The binder, a nanobody, covered a surface made of two helical stretches, neighbouring strand and loop residues, and the C-terminal tail of its target, a STAS domain-containing protein from Endozoicomonas. Nonpolar side chains lay there among acidic ones and exposed backbone.

Target sequence: MSLERLEPGHYTLRGIVTFDNAAVVEQTGRELLLNELTAGQPQIRISLKELHQGDSATLSVCLSWLRLSGNFDTIFCFSDIPVELQALAKVCGIDNLLEASSCPVS

Starting nanobody: ELQLVESGGGLVQAGGSLTVSCAASGRTFGIRQMAWSRQAPGKERELVAGITRRGNTAYADTVKGRFTISRDNAKNTLYLQMNSLKPEDTAMYYCAALYLDRDRGGLLEDYWGQGTQVTVSG

This is the structural model for those sequences.
């Protein structure tokens, strides 16, 4: 499970985020994202298409990265958000926040 | 508190142009990003364009080349210029903002307007 850079400004989150690994996934991804955020990358897109399972730990990690990005002048968004994760975001009351940060449809 | 109010919607013929606006008021200093979303009847709301404080933009492929997002930071107003309109662009258009509240330790919040209707007839 990890955040991987496919090309400048384009990442994918693969596998399963759990309560046991969430802190490590968040910290590792944070360091990777900061390299491009501090360099002034105009746009960062994180695909969730390869996410095998999404739960509240997944949302927590995504929200932490979103909050980090708010300190920079970068379009920061998530794409390919699984239906199950969208439904969970609604139950948690953060669906509108997640949508405001989602990528324009390609 | 931050408030967003959209305006400028209406009926327009296919191939026509229309600009919608979003006026932001209140604690506008913390706005980091703004965006336009749309929701067509029977469909999920989708983000069509976004813009950062310094003017970095992103567009959905379905509107790229036809729509232009812009903002006037002095007036705290977001615009969407829509050209070459198609019937499938018919939707309620919503203004959204991502807000960073420095007084609350950098809390990130979303704000949404109530929408303005755009109807494109063929």
């Amino acid at each position: 499970m990890s955040l991987e850079r496919l090309e400048p400004g384009h990442y994918t989150l693969r596998g399963i985020v759990t309560f046991d690994n969430a802190a490590v996934v968040e910290q590792t991804g944070r360091e990777l994202l900061l390299n491009e955020l501090t360099a002034g990358q105009p746009q960062i897109r994180i695909s969730l298409k390869e996410l095998h399972q999404g739960d509240s730990a997944t949302l927590s990690v995504c929200l932490s990265w979103l909050r980090l990005s708010g300190n920079f002048d970068t379009i920061f968004c998530f794409s390919d958000i699984p239906v199950e994760l969208q439904a969970l975001a609604k139950v948690c009351g953060i669906d509108n926040l997640l949508e405001a940060s989602s990528c324009p449809v390609s | 508190e931050l408030q967003l109010v959209e305006s400028g919607g209406g009926l327009v013929q296919a191939g026509g142009s229309l600009t919608v606006s979003c006026a932001a008021s209140g604690r506008t200093f913390g706005i980091r990003q703004m965006a336009w979303s749309r929701q067509a009847p029977g469909k999920e709301r989708e983000l069509v364009a976004g813009i950062t404080r310094r003017g970095n933009t992103a567009y959905a492929d379905t509107v790229k080349g036809r729509f232009t997002i812009s903002r006037d930071n002095a007036k705290n107003t977001l615009y969407l210029q829509m050209n070459s309109l198609k019937p499938e662009d018919t939707a309620m258009y919503y203004c959204a903002a991502l807000y960073l509240d420095r007084d609350r330790g950098g809390l990130l919040e979303d704000y949404w307007g109530q929408g303005t209707q755009v109807t494109v007839s063929g």

Residues are numbered sequentially along each chain, without an antibody numbering scheme. At the start, CDR2 gathered around target D73, CDR1 hydrogen-bonded to the backbone of target G70 and T74, CDR3 lay against the helices, and the framework reached target E99 and the tail. All structures and changes in binding were computed, and none was measured. Each candidate was made from, and compared with, the best design so far, called the template.

L98M+D110H, both in CDR3, gave a large predicted loss. In the template, binder L98 rested on target A100 and S101, and binder D110 on target N96 and L97. The candidate could not be placed reliably on the target, so there were no new contacts to show which substitution did the harm.

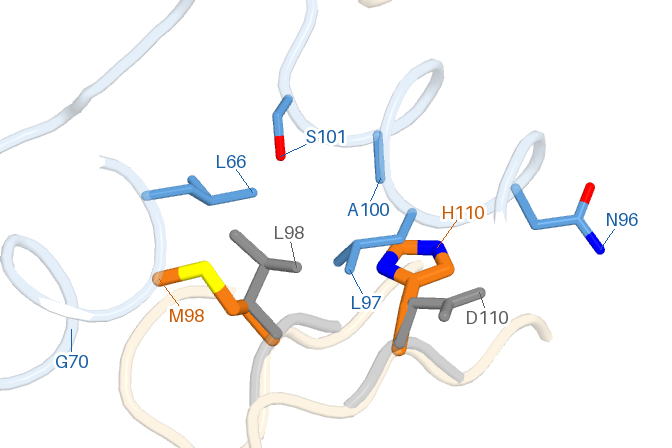
L98M+D110H is shown with old side chains in gray, new ones in orange, and target L66, G70, N96, L97, A100 and S101 in blue. Only one of the repeated predictions is pictured each time, with dashes for its possible hydrogen bonds; a bond that most other predictions lack is treated as absent in the text.

Q33V+A58E also made a much poorer predicted binder. Q33 in CDR1 had hydrogen-bonded to the backbone of target T74 and touched I75, while A58 in CDR2 lay against target P104. Valine cannot form a side-chain hydrogen bond, and glutamate would bring charge to a nonpolar contact. Either might have mattered, but no dependable complex emerged.

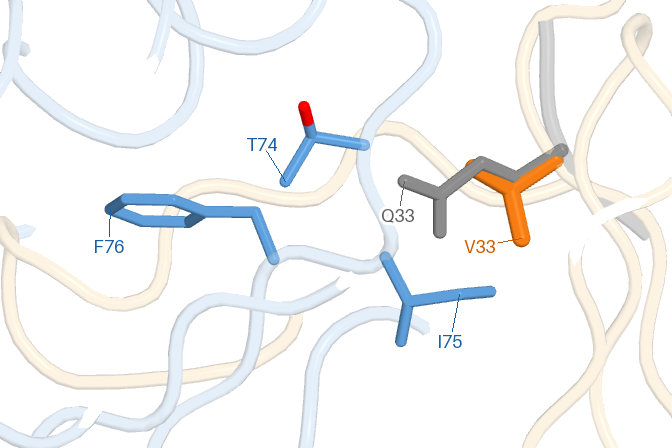
Q33V is laid onto the template's pose beside target T74, I75 and F76.

N56H, in CDR2, brought a predicted gain and was carried forward. The asparagine had touched target P42 and hydrogen-bonded to both the backbone and side chain of target D73. Histidine gave up those bonds and lay against both residues. In this template, the broader surface of a ring may have outweighed the lost polar contacts.

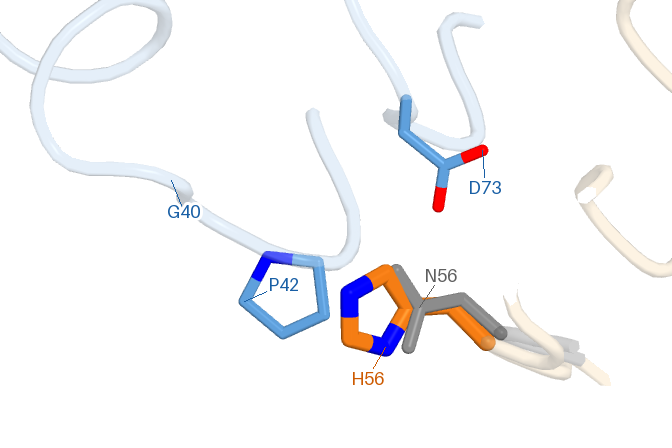
N56H is shown with target G40, P42 and D73.

With Y59W came a predicted loss. This CDR2 tyrosine only grazed target P104, and tryptophan grazed P104 and V105. Such marginal contacts did not explain the result.

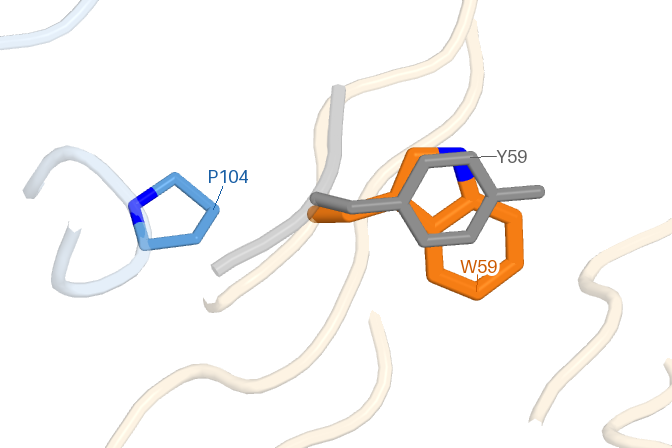
Y59W is shown beside target P104.

E109R, in CDR3, produced a large predicted loss. Both side chains made only faint contact with target L97, while binder H56 exchanged its packing against target D73 for hydrogen bonds. The local contacts offered no explanation, although a positive charge may have been unwelcome at this position.

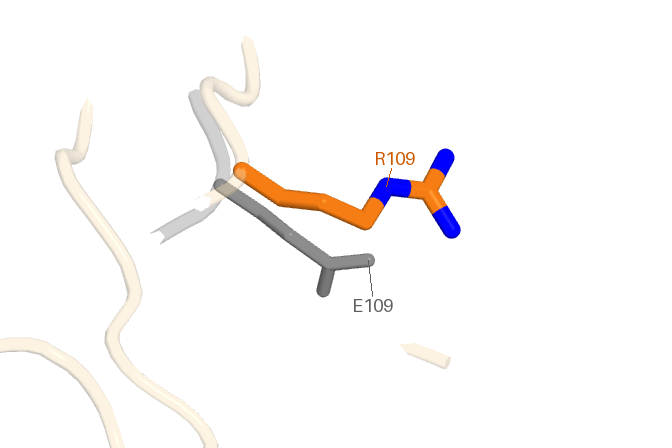
E109R is shown with no target residue near enough to draw.

The L108W candidate was a far poorer predicted binder. Leucine at this CDR3 position had rested on target L66. Tryptophan kept that contact, reached target G70 and L97, and hydrogen-bonded to the L66 backbone, and binder A58 picked up target I75. The added contacts did not account for the loss. Perhaps the bulky indole fitted between loop and helices only at a cost.

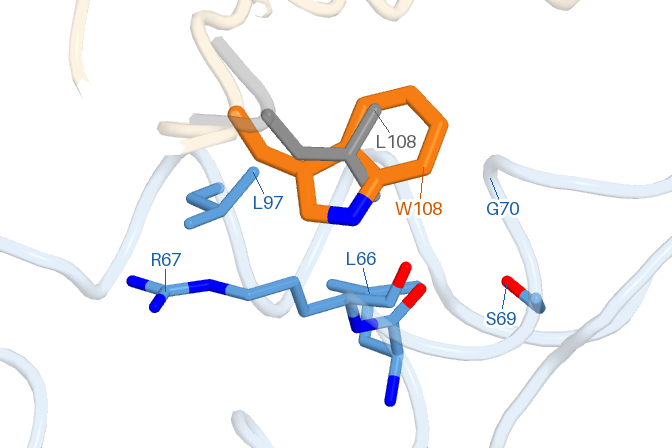
L108W is shown among target L66, R67, S69, G70 and L97.

Q33M+G106E led to a large predicted loss. In this template, binder Q33 only brushed target T74, I75, F76 and A100, and G106 in CDR3 brushed target R67. No trustworthy binding arrangement was found for the candidate. Glycine permits backbone shapes that glutamate resists, so the loop may have suffered, but the two effects could not be separated.

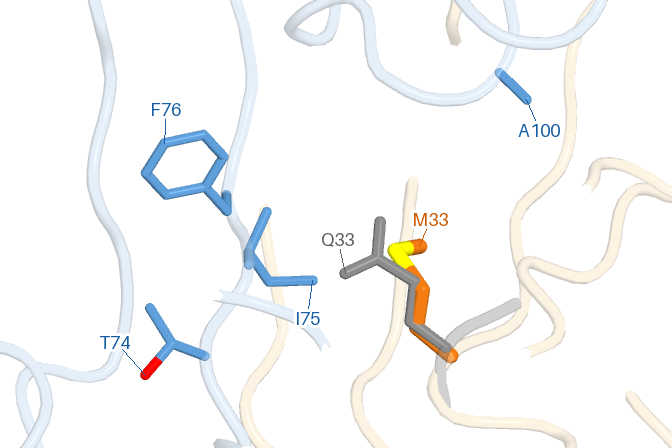
Q33M is laid onto the template's pose near target T74, I75, F76 and A100.

For R32L, in CDR1, the predicted loss was again large. Arginine had hydrogen-bonded to the backbone of target G70, which a leucine side chain cannot do. The candidate's position on the target was uncertain, leaving it unclear whether the missing bond or leucine itself was responsible.

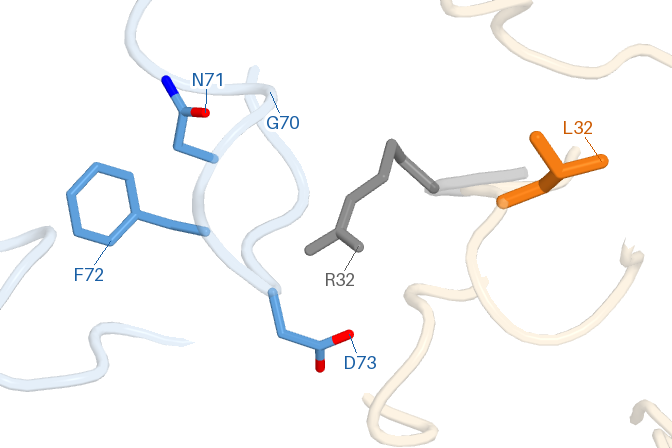
R32L is laid onto the template's pose near target G70, N71, F72 and D73.

R32F+D110A made a better predicted binder, which became the template. Binder F32 lost the bond to target G70 and found no stable partner. Binder D110 had touched target N96 and L97 and bonded to the L97 backbone, whereas alanine kept only the packing against L97. Elsewhere, binder L100 gained target R67, binder L108 gained target L97, and binder H56 bonded to the backbone of target D73, though some other contacts lapsed. Removing a charge beside a leucine may have helped CDR3 settle against the helices, but neither substitution was tested alone.

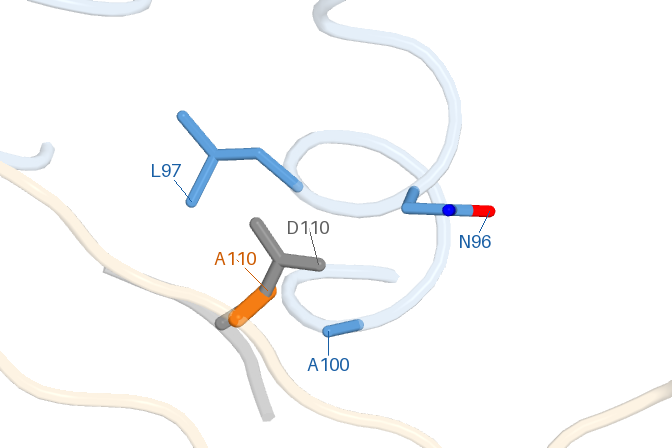
D110A is shown with target N96, L97 and A100.

T57F left predicted binding about the same, and the template stood. Threonine at this CDR2 position scarcely reached target I75, and phenylalanine made no lasting contact, so its larger nonpolar surface apparently went unused.

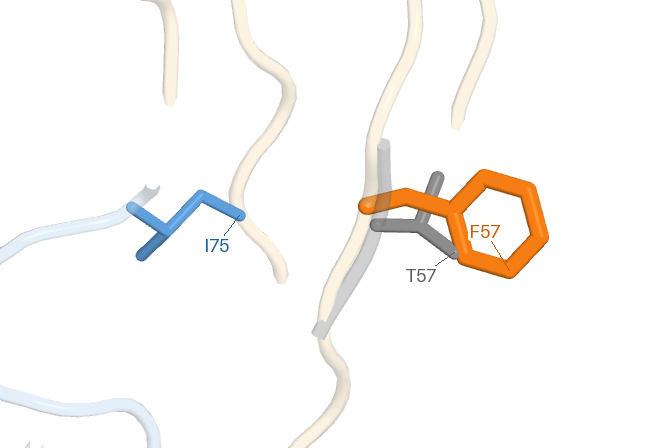
T57F is shown beside target I75.

A large predicted loss followed R54Y+E109Y. Binder R54 had lain against target D73 and bonded to it through its own backbone. Tyrosine kept the packing, but the backbone bonds from binder positions 53 and 54 both disappeared, and binder H56 traded target P42 for more contact with D73. Binder Y109, like the glutamate, hardly met target L97. A disturbed grip on D73 was a plausible cause, though a cost from Y109 could not be excluded.

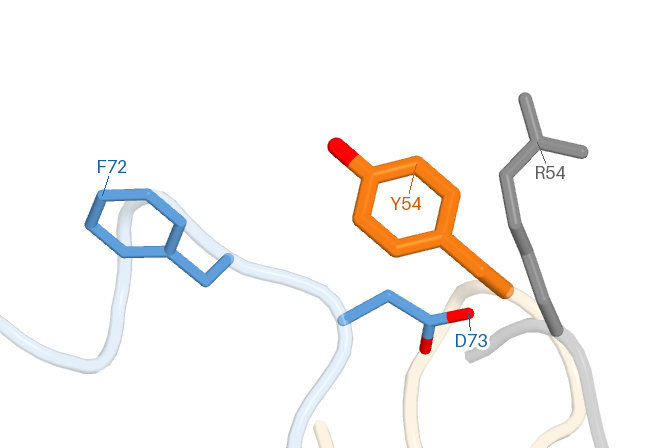
R54Y is shown with target F72 and D73.

F29S+H56N gave a predicted gain, and both substitutions entered the template. Position 29 in CDR1 had no persistent target contact before or after. The restored binder N56 kept histidine's contacts with target P42 and the D73 backbone, and added a bond to the D73 side chain. Binder F32 now rested on target L66 and G70, and binder Q33 bonded to the backbone of target F76. Since histidine had earlier outperformed asparagine, either the preference at 56 depended on its surroundings or S29 helped indirectly, perhaps by repositioning CDR1.

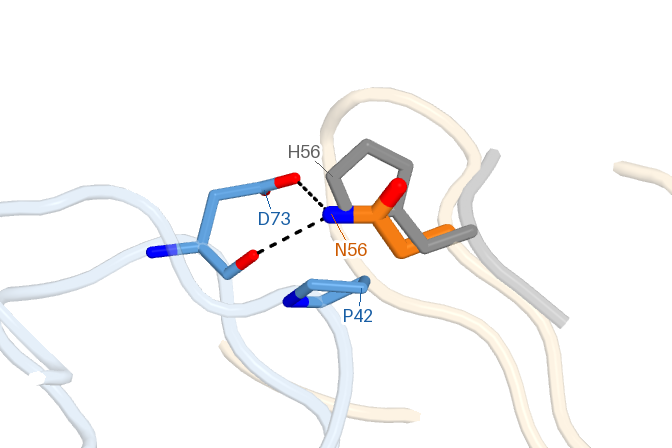
H56N is shown with target P42 and D73.

R54H+N56Y made no appreciable difference to predicted binding and was not kept. Binder H54 preserved arginine's packing and backbone bond to target D73 and added a side-chain bond. Binder Y56 lay against target P42 and D73 without asparagine's hydrogen bonds. The changes around the aspartate may have offset each other.

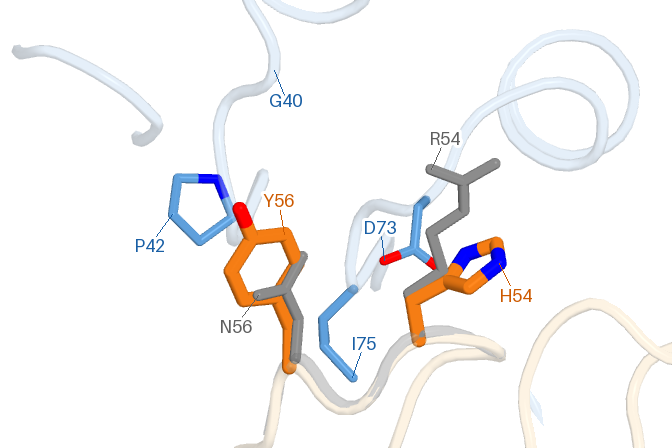
R54H+N56Y is shown with target G40, P42, D73 and I75.

E109L was essentially neutral for predicted binding, so the template kept its glutamate. Leucine likewise only skimmed target L97. The negative charge thus seemed dispensable, suggesting that the earlier loss with arginine reflected the incoming residue or the different template.

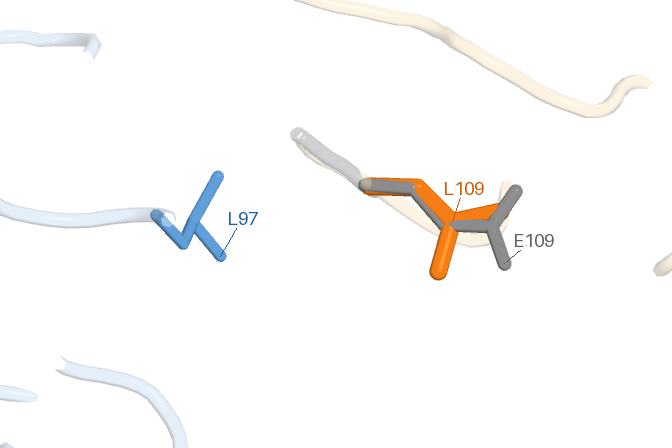
E109L is shown beside target L97.

Y59W, repeated on the current template, yielded neither a clear predicted gain nor a loss and was not adopted. Tryptophan again extended a glancing contact with target P104 to V105, and this time binder A58 gained contact with P104. The larger ring offered no predicted advantage in either background.

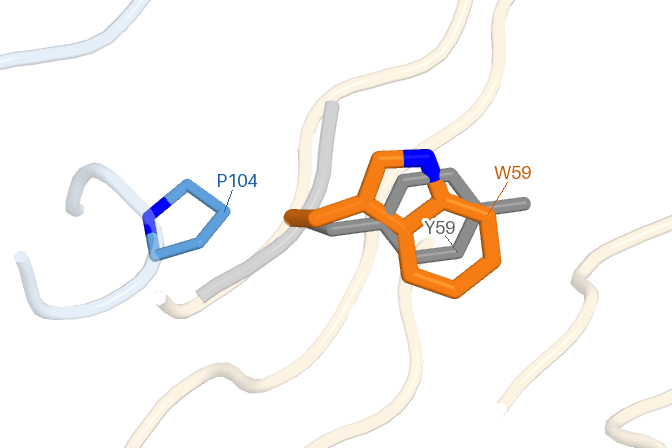
Y59W is shown next to target P104.

The T52S+A58M candidate was about level with the template in predicted binding and did not replace it. Binder S52 kept threonine's hydrogen bond and packing with target D73 but, lacking the methyl group, lost target T74 and I75. Binder A58 had touched only target I75, whereas methionine also reached target Q43, C77 and P104, and the backbone of binder T57 bonded to Q43. Packing added at one position may have repaid packing lost at the other.

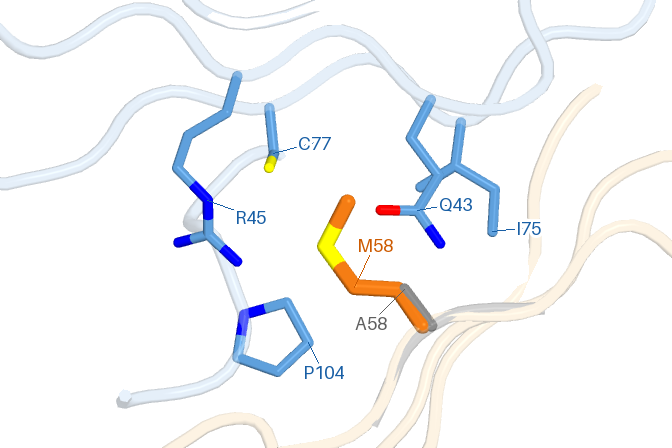
A58M is shown with target Q43, R45, I75, C77 and P104.

The best design overall carried F29S+R32F+D110A, with position 56 back at asparagine. It was a far better predicted binder than the start, and its interface was modelled with confidence.

Final nanobody: ELQLVESGGGLVQAGGSLTVSCAASGRTSGIFQMAWSRQAPGKERELVAGITRRGNTAYADTVKGRFTISRDNAKNTLYLQMNSLKPEDTAMYYCAALYLDRDRGGLLEAYWGQGTQVTVSG

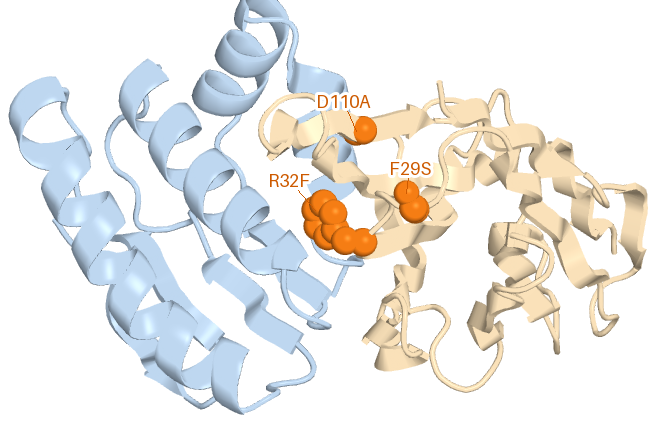
The whole final complex is shown with the target in pale blue, the binder in pale orange and side chains that differ from the start as orange spheres.

The predictions favored a binder that surrounded target D73 with hydrogen bonds, supplied by a small hydroxyl side chain at binder position 52 and the backbone at 53 and 54. Binder N56 added to these, though rings could also serve there. Against the helices, the preferred design used moderate-sized nonpolar side chains, with binder L98, L100, L108 and A110 covering the patch around target L66, R67, L97 and A100. In CDR1, it had an aromatic F32 against target L66 and G70 and a polar Q33 bonding to the strand backbone, although F32, A110 and S29 were each supported only as part of a pair. The framework completed the modelled interface through positions that were never varied: binder R45 formed a salt bridge with target E99, binder W112 lay on the same helix, and the backbones of binder L47 and D61 bonded to target V105.

The predictions argued against tryptophan at binder position 108, arginine at 109 and leucine at 32, and more tentatively against replacing binder Q33 or disturbing the CDR2 backbone bonds to target D73. Larger rings at binder positions 57 and 59, on the edge of the interface, brought no predicted benefit.